The target was dephospho-CoA kinase from Rhodopseudomonas palustris: MRILGLTGSIGMGKSTTARLFAEAGVPVYDADATVHQIYEGEAAPAVETAFPGTTVNGKVDRALLSARVLHDAAAMQRLEAIVHPMLRAHHQQFLADAEKSGAPVAVVDVPLLYETGGDARVDAVVVVTTSHQVQRARILARQGMTDEKLDALLARQLPDAEKRQRADFVVDTSNGLEPVRAQIREILAATAKMPQRRA

The starting binder was a nanobody of 119 residues: QVQLQESGGGLVQAGGSLRLSCAASGFTSGFVISGWYRQAPGKEREFVAWIAISGITNYADSVKGRFTISRDNAKNTVYLQMNSLKPEDTAVYYCARELRFLGEYYDYWGQGTQVTVSS

Predicted structure:
């Protein structure tokens, strides 16, 4: 099974592309959704025990928890010790389920893939892109977004041109969903020939 | 507590060099992006340089080839080596570091250090 890392700057259509991969029958791992799931379930009892008053209605309240831990290194280490084993188990289970299903390809949607060095843990990288004009239009349509906030967000990420230069594949979302589906089919055909697990 | 402290600012003549340091106090791991931003009087804060935990670097066009960002993980410190300084580099320089902690992103900012480049 080949592992594709999916990345792209804000407003490039990464979530849409991830959904279209899933519609094509590709298992997709969403790292941020997994953290949310853990806090709404299996982590809540242990977190409440370690940090009393940080859950509401049996779910971790992220603001209350953040206030207790972000400025206390020992508290951060305790929280990591609770949550990291659960995250690791979810990731391993995803890969096992994808392999057991006979899936030739799985996708990992991880924020800041290049910036965190996550590209070393995948077989190939798919970068989602669109034009600068389309990107800005999509983002500035969001409630509370300004040009200044957008510029600050983009300054904190590897530039799109640099991402595309490093990528094995590029998906352009400028021209609607069907061209994206066609590009996904081409990527899936090409990945069958690639080495397993990038080192 | 996590705090960022800049040092190494000061007055220097054009063509000179300075090295800024940003030490993180308090025990924290997982800084994904560590960088420098600057604000000149009457202007908006602008990006200068950052370094990612992976070692990838990024620079503003105005400083490419003159400034070098680096880090020392043992000291939890990020450096900005500024060479060939110009009067246009005069600003308050801020260290900013982004922590990714269990799916959340948190920004920490230093108080700033003054850099003044005289002609």
């Amino acid at each position: 099974m080949r592992i594709l890392g999916l990345t792209g700057s804000i407003g490039m259509g990464k979530s849409t592309t991830a959904r279209l991969f899933a519609e094509a029958g590709v298992p997709v791992y969403d790292a941020d959704a997994t953290v949310h799931q853990i806090y709404e379930g299996e982590a809540a009892p242990a977190v409440e025990t370690a940090f009393p008053g940080t859950t509401v209605n049996g779910k971790v309240d992220r603001a209350l928890l953040s206030a207790r831990v972000l400025h206390d290194a020992a508290a951060m280490q305790r929280l990591e010790a609770i949550v990291h084993p659960m995250l690791r188990a979810h990731h391993q289970q995803f890969l096992a389920d994808a392999e057991k299903s006979g899936a030739p390809v799985a996708v990992v949607d991880v924020p800041l893939l290049y910036e965190t060095g996550g590209d070393a843990r995948v077989d190939a990288v798919v970068v989602v892109t669109t034009s600068h004009q389309v990107q800005r239009a999509r983002i500035l349509a969001r409630q509370g977004m300004t040009d200044e906030k957008l510029d600050a967000l983009l300054a904190r990420q590897l530039p799109d041109a640099e991402k595309r230069q490093r990528a094995d594949f590029v998906v352009d979302t400028s021209n609607g969903l069907e061209p994206v589906r066609a590009q996904i089919r081409e990527i899936l055909a090409a990945t069958a020939k690639m080495p397993q697990r990038r080192a | 507590q996590v705090q960022l402290q800049e040092s190494g600012g000061g007055l220097v003549q054009a063509g000179g060099s300075l090295r800024l340091s940003c030490a993180a106090s308090g025990f924290t791991s997982g800084f994904v992006i560590s960088g420098w931003y600057r604000q000149a009087p009457g202007k908006e804060r602008e990006f200068v340089a950052w370094i990612a935990i992976s070692g990838i670097t990024n620079y503003a066009d105005s400083v490419k080839g003159r400034f070098t960002i680096s880090r020392d993980n043992a000291k939890n410190t990020v450096y900005l080596q500024m060479n060939s300084l110009k009067p246009e580099d005069t600003a308050v320089y801020y260290c900013a570091r982004e922590l990714r902690f269990l799916g959340e992103y948190y920004d920490y900012w230093g108080q700033g250090t003054q850099v003044t480049v005289s002609s």

The site was largely helical, with loops between the helices. The nanobody's CDR2 lay against target Y114 to T116 and A155 to P159. Its CDR3 placed F101 among the hydrophobic target residues V69, L70, M76 and L79, while binder R100, E104 and D107 formed salt bridges with target D32, R62 and R156, respectively. Numbering here is sequential along each chain and follows no antibody scheme.

All structures were computer models, and effects on binding were predicted from them, not measured. Each candidate was built on the parent sequence, the best design up to that point.

The first candidate, N58R in CDR2, was predicted to leave binding about the same. Asparagine had rested against target P159, and the longer, charged arginine did likewise without finding a new partner. The parent sequence was retained.

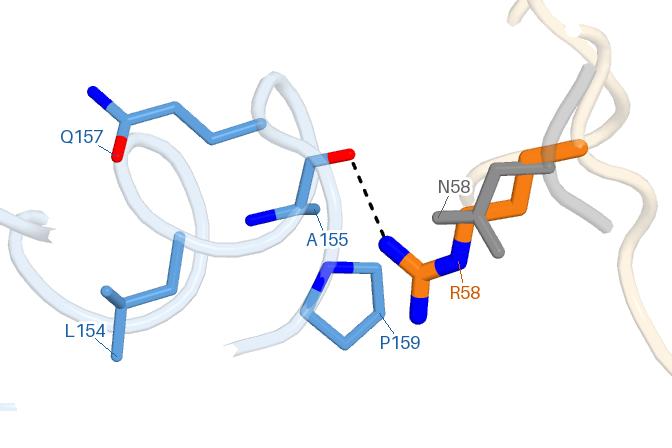
N58R is shown near target L154, A155, Q157 and P159, with the old side chain gray, the new one orange and target residues blue. The close-ups each come from a single predicted structure, whose polar contacts are dashed; a bond that most other predictions lack is treated as absent in the text.

E98Q, in CDR3, was predicted to strengthen binding. Glutamate had only grazed target L112 and R156, and glutamine merely brushed R156, so direct contacts did not explain the gain. Removing the charge may have helped the loop settle, since binder F101 now reached target L65 and binder L102 reached target R62. This candidate became the parent sequence.

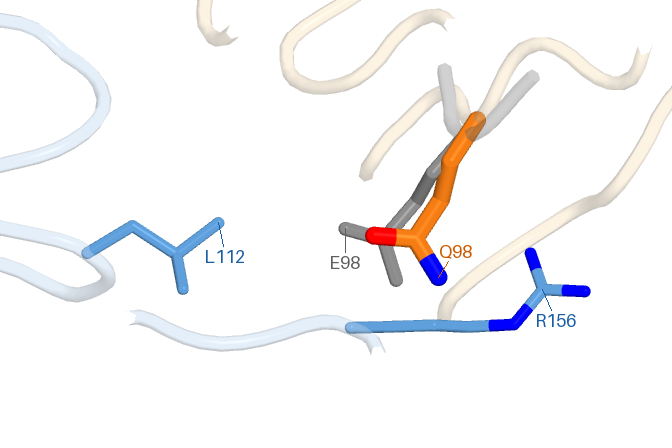
E98Q is shown with target L112 and R156.

At the same position, Q98L made no appreciable difference to predicted binding. Leucine leaned on target R156 more fully than glutamine had, but binder F101 lost target L65 amid other small shifts. The amide thus seemed dispensable, though a hydrophobic replacement offered no advantage, and Q98 stayed.

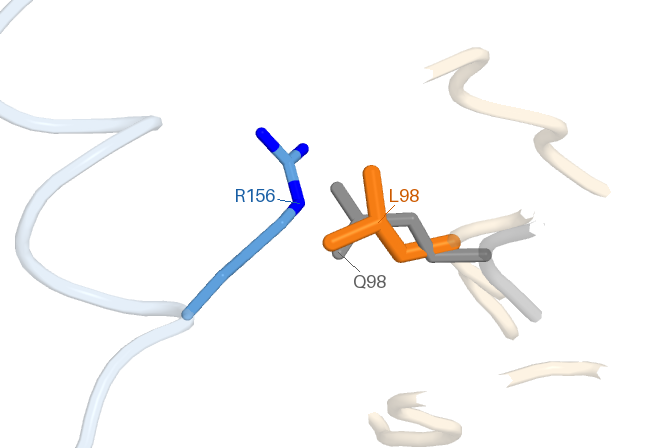
Q98L is shown beside target R156.

Pairing T28M in CDR1 with A52R in CDR2 was predicted to weaken binding greatly. Binder T28 had skimmed target A73, M76 and Q77, whereas binder A52 had sat against target E115. The new complex could not be modelled reliably, and the pair was dropped. Arginine near a glutamate may look attractive, but a space suited to alanine might not hold it; T28M could also have contributed.

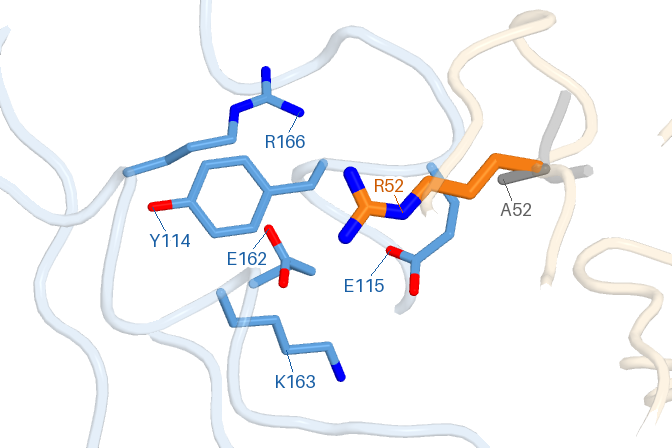
A52R is shown with target Y114, E115, E162, K163 and R166.

The CDR3 mutations L99Y, F101K and D107W together weakened predicted binding sharply and were discarded. Binder L99 had made little contact, but F101 had filled the target's hydrophobic patch and D107 had paired with target R156. No dependable placement emerged for this candidate. Putting a charge into the patch and removing the salt bridge were both plausible costs.

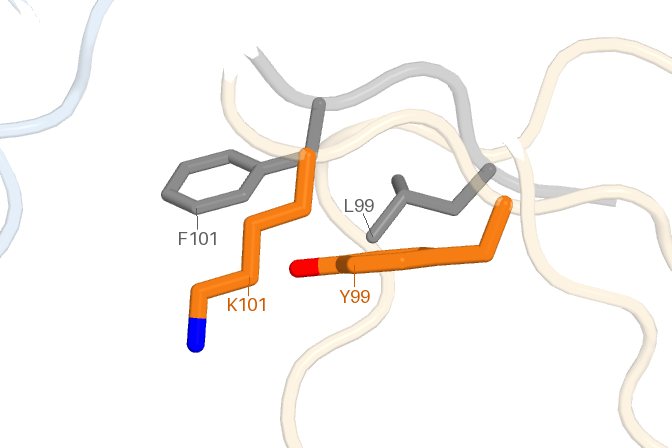
F101K and L99Y are shown with the old binder laid onto the new pose.

A candidate combining V32I in CDR1, N58R in CDR2 and Y105P in CDR3 was predicted to strengthen binding. With one more carbon, isoleucine kept valine's contact with target L112 and extended to E115 and T116. Binder N58 had hardly engaged the target in this parent sequence, whereas R58 lay along target L158 and P159 and formed a salt bridge with E162. Proline gave up the tyrosine's contact with target L112. All three were carried forward. Because N58R alone had been neutral earlier, any benefit from it probably depended on the surrounding sequence.

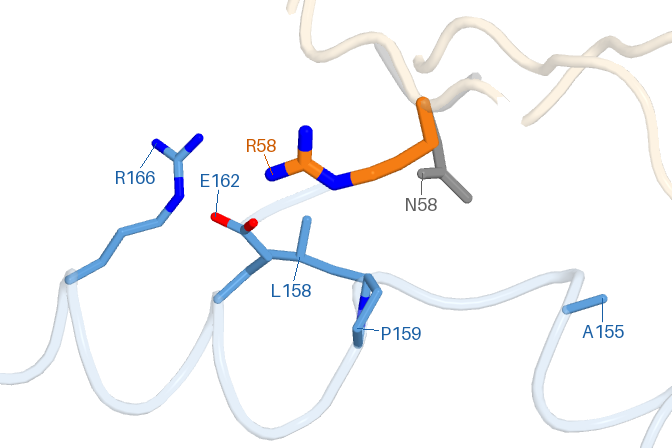
N58R is shown among target A155, L158, P159, E162 and R166.

With W50F in CDR2 and Q98A and F101I in CDR3, predicted binding became far weaker. Phenylalanine lacks tryptophan's ring NH, and the hydrogen bond to the backbone of target A155 disappeared. Isoleucine kept target L70 and M76 but missed L65, S66, V69 and L79, while binder position 98 remained marginal. Binder I32 lost its packing too. The damage probably had several sources, and none of these mutations was kept.

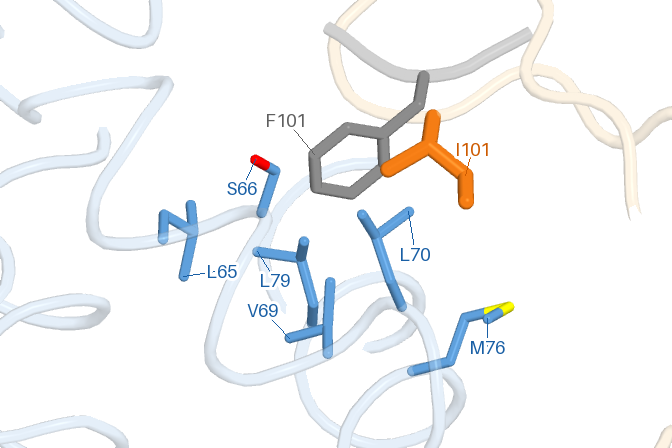
F101I is shown with target L65, S66, V69, L70, M76 and L79.

The reversion R58N, together with R100Y in CDR3, was predicted to weaken binding slightly. The salt bridges to target E162 and D32 both went, although asparagine still touched target P159 and tyrosine lay against target P111 and L112. That packing, and a restored bridge from binder E104 to target R62, may have softened the loss. Both arginines stayed in the parent sequence.

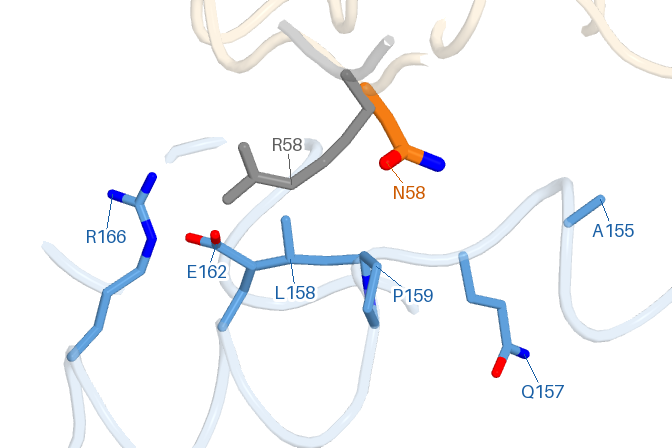
R58N is shown near target L158, P159, E162 and R166.

Predicted binding weakened with I53N in CDR2, which was set aside. Isoleucine had nestled against target T116, whereas asparagine only grazed target E115. Since this mutation came alone, it suggested that nonpolar contact mattered here: threonine carries a methyl group that a hydrophobic neighbour can cover.

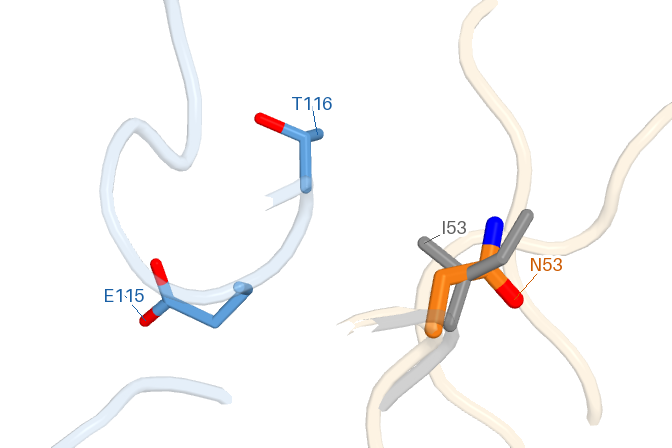
I53N is shown beside target E115 and T116.

The adjacent CDR3 mutations G103T and E104L were predicted to strengthen binding slightly. Where glycine had scarcely reached the target, threonine fitted against target D32, V35 and H36 and hydrogen-bonded to H36. Binder E104 had been only loosely near target R62 in this parent sequence, and leucine settled against that residue, perhaps along its hydrocarbon stem. Binder Y106 also gained a hydrogen bond to target H71. Both mutations entered the parent sequence.

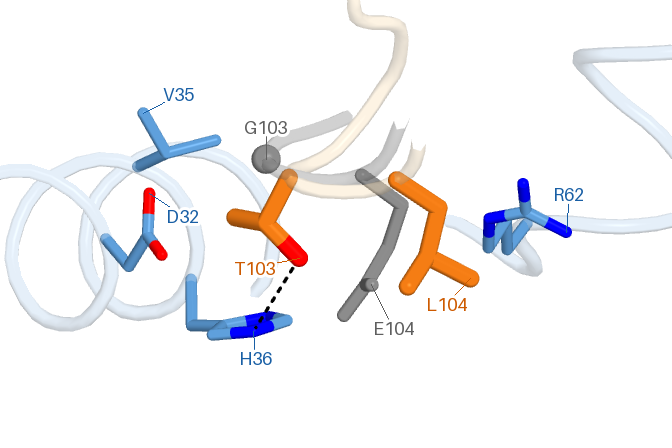
G103T and E104L are shown with target D32, V35, H36 and R62.

F101S, on its own, was predicted to weaken binding and was not adopted. The phenyl ring had spanned target L65, S66, V69, L70, M76 and L79; the small, polar serine left all of these and just brushed target R62. The bridge from binder R100 to target D32 also vanished, suggesting that the ring both covered the patch and steadied CDR3.

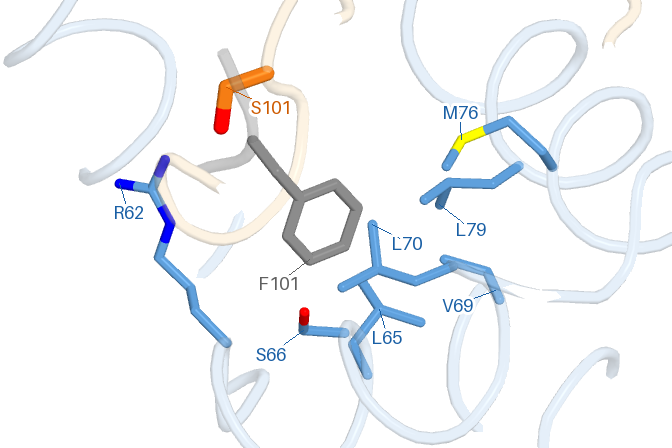
F101S is shown with target R62, L65, S66, V69, L70, M76 and L79.

Combining A52R, F101W and D107K brought a large predicted weakening of binding, so the parent sequence stood. The old residues had met target E115, the hydrophobic patch and R156, respectively, but the new arrangement was too uncertain to interpret. Lysine might have been repelled by target R156, and arginine or tryptophan might have been too bulky. The effects could not be separated.

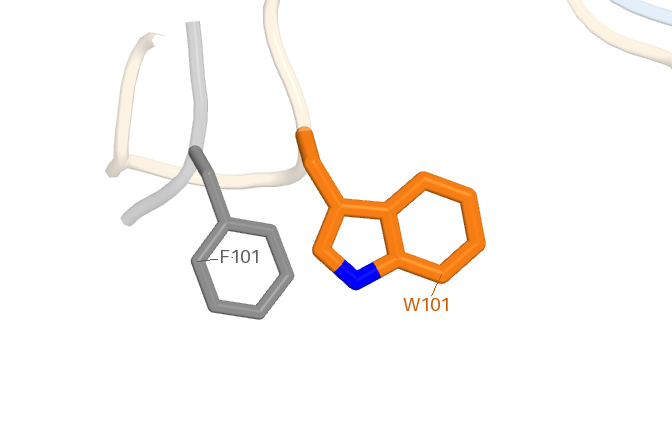
F101W is shown with the old binder superimposed on the new pose.

In CDR1, F27W left predicted binding essentially unchanged. Phenylalanine had only skimmed target A73, while tryptophan rested on A73 and M76. Elsewhere, binder I56, L104 and Y106 lost packing with target R166, R62 and H71, respectively, possibly cancelling the local gain. F27 was kept.

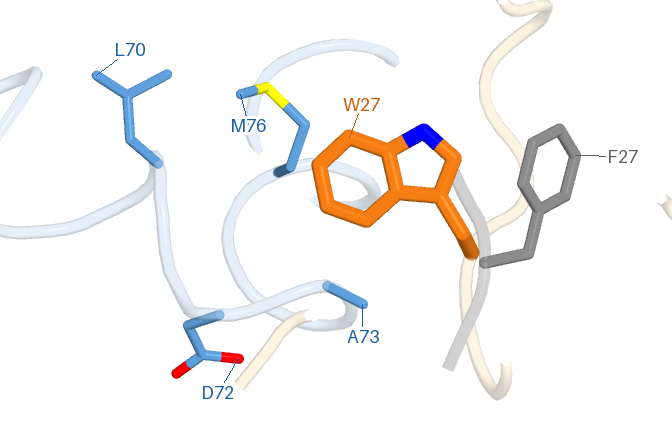
F27W is shown near target L70, D72, A73 and M76.

F27I with W50Y was predicted to weaken binding. Isoleucine, like the phenylalanine before it, made only glancing contact. Tyrosine traded the hydrogen bond to the backbone of target A155 for bonds to the backbone of Q157 and L158, and no longer packed against L158. Binder framework residue Y37 also lost its hydrogen bond to target R156. The new bonds apparently did not compensate, and neither mutation was retained.

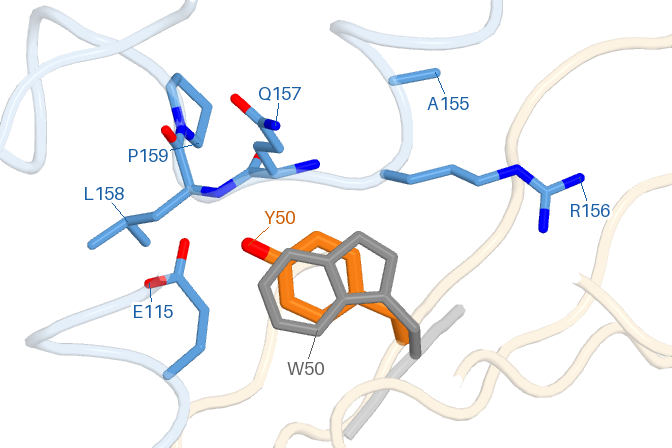
W50Y is shown with target E115 and A155 through P159.

The reversion T103G probably weakened predicted binding, though this outcome was less certain. Glycine surrendered the hydrogen bond to target H36 and kept only faint contact with D32 and V35. With binder L104 still present, this tentatively supported a contribution from threonine itself, and T103 remained.

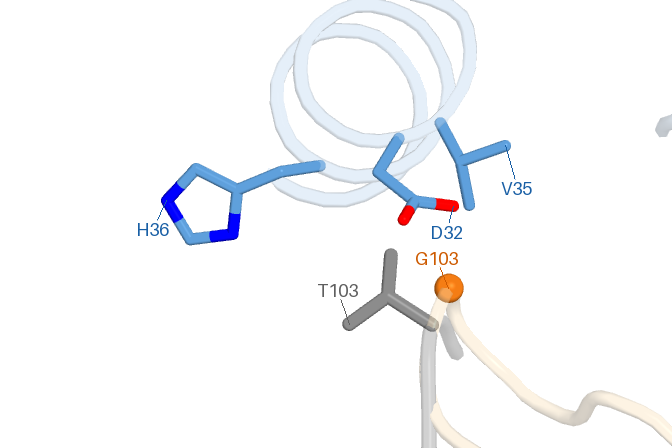
T103G is shown beside target D32, V35 and H36.

The best design overall carried V32I, N58R, E98Q, G103T, E104L and Y105P. Its interface was modelled with confidence, and it was predicted to bind far more strongly than the starting nanobody.

Its sequence was: QVQLQESGGGLVQAGGSLRLSCAASGFTSGFIISGWYRQAPGKEREFVAWIAISGITRYADSVKGRFTISRDNAKNTVYLQMNSLKPEDTAVYYCARQLRFLTLPYDYWGQGTQVTVSS

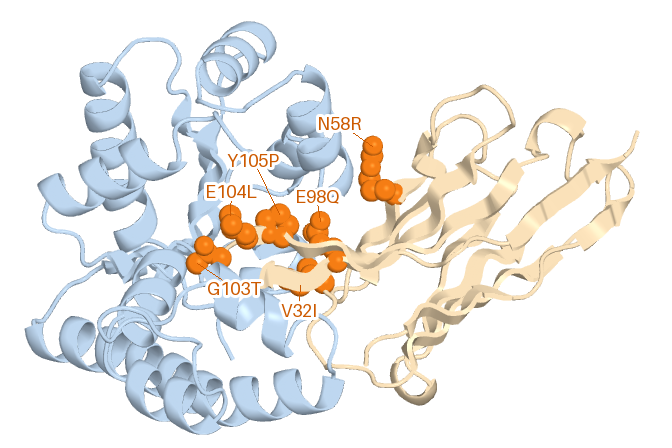
The whole final complex is shown with the target pale blue, the binder pale orange and the side chains that differ from the start as orange spheres.

For this target, the predictions most clearly favored a phenyl ring at binder position 101, covering the patch around target L70 and M76, and a nonpolar side chain at binder 53, against target T116. They preferred an uncharged residue to glutamate at binder 98 and, tentatively, threonine at 103 to bond with target H36. Evidence from combined mutations supported binder W50 against the target A155 backbone, a small residue at 52, and aliphatic side chains at 32 and 104. It also supported complementary charges, with binder R58, R100 and D107 facing target E162, D32 and R156.

The predictions disfavored small polar replacements at binder 53 and 101, along with combinations that put arginine at 52, shrank the ring at 50 or removed the acid at 107. Extra packing at binder 27 or 98 brought no predicted benefit, so a new contact was best judged alongside what the rest of the interface gave up.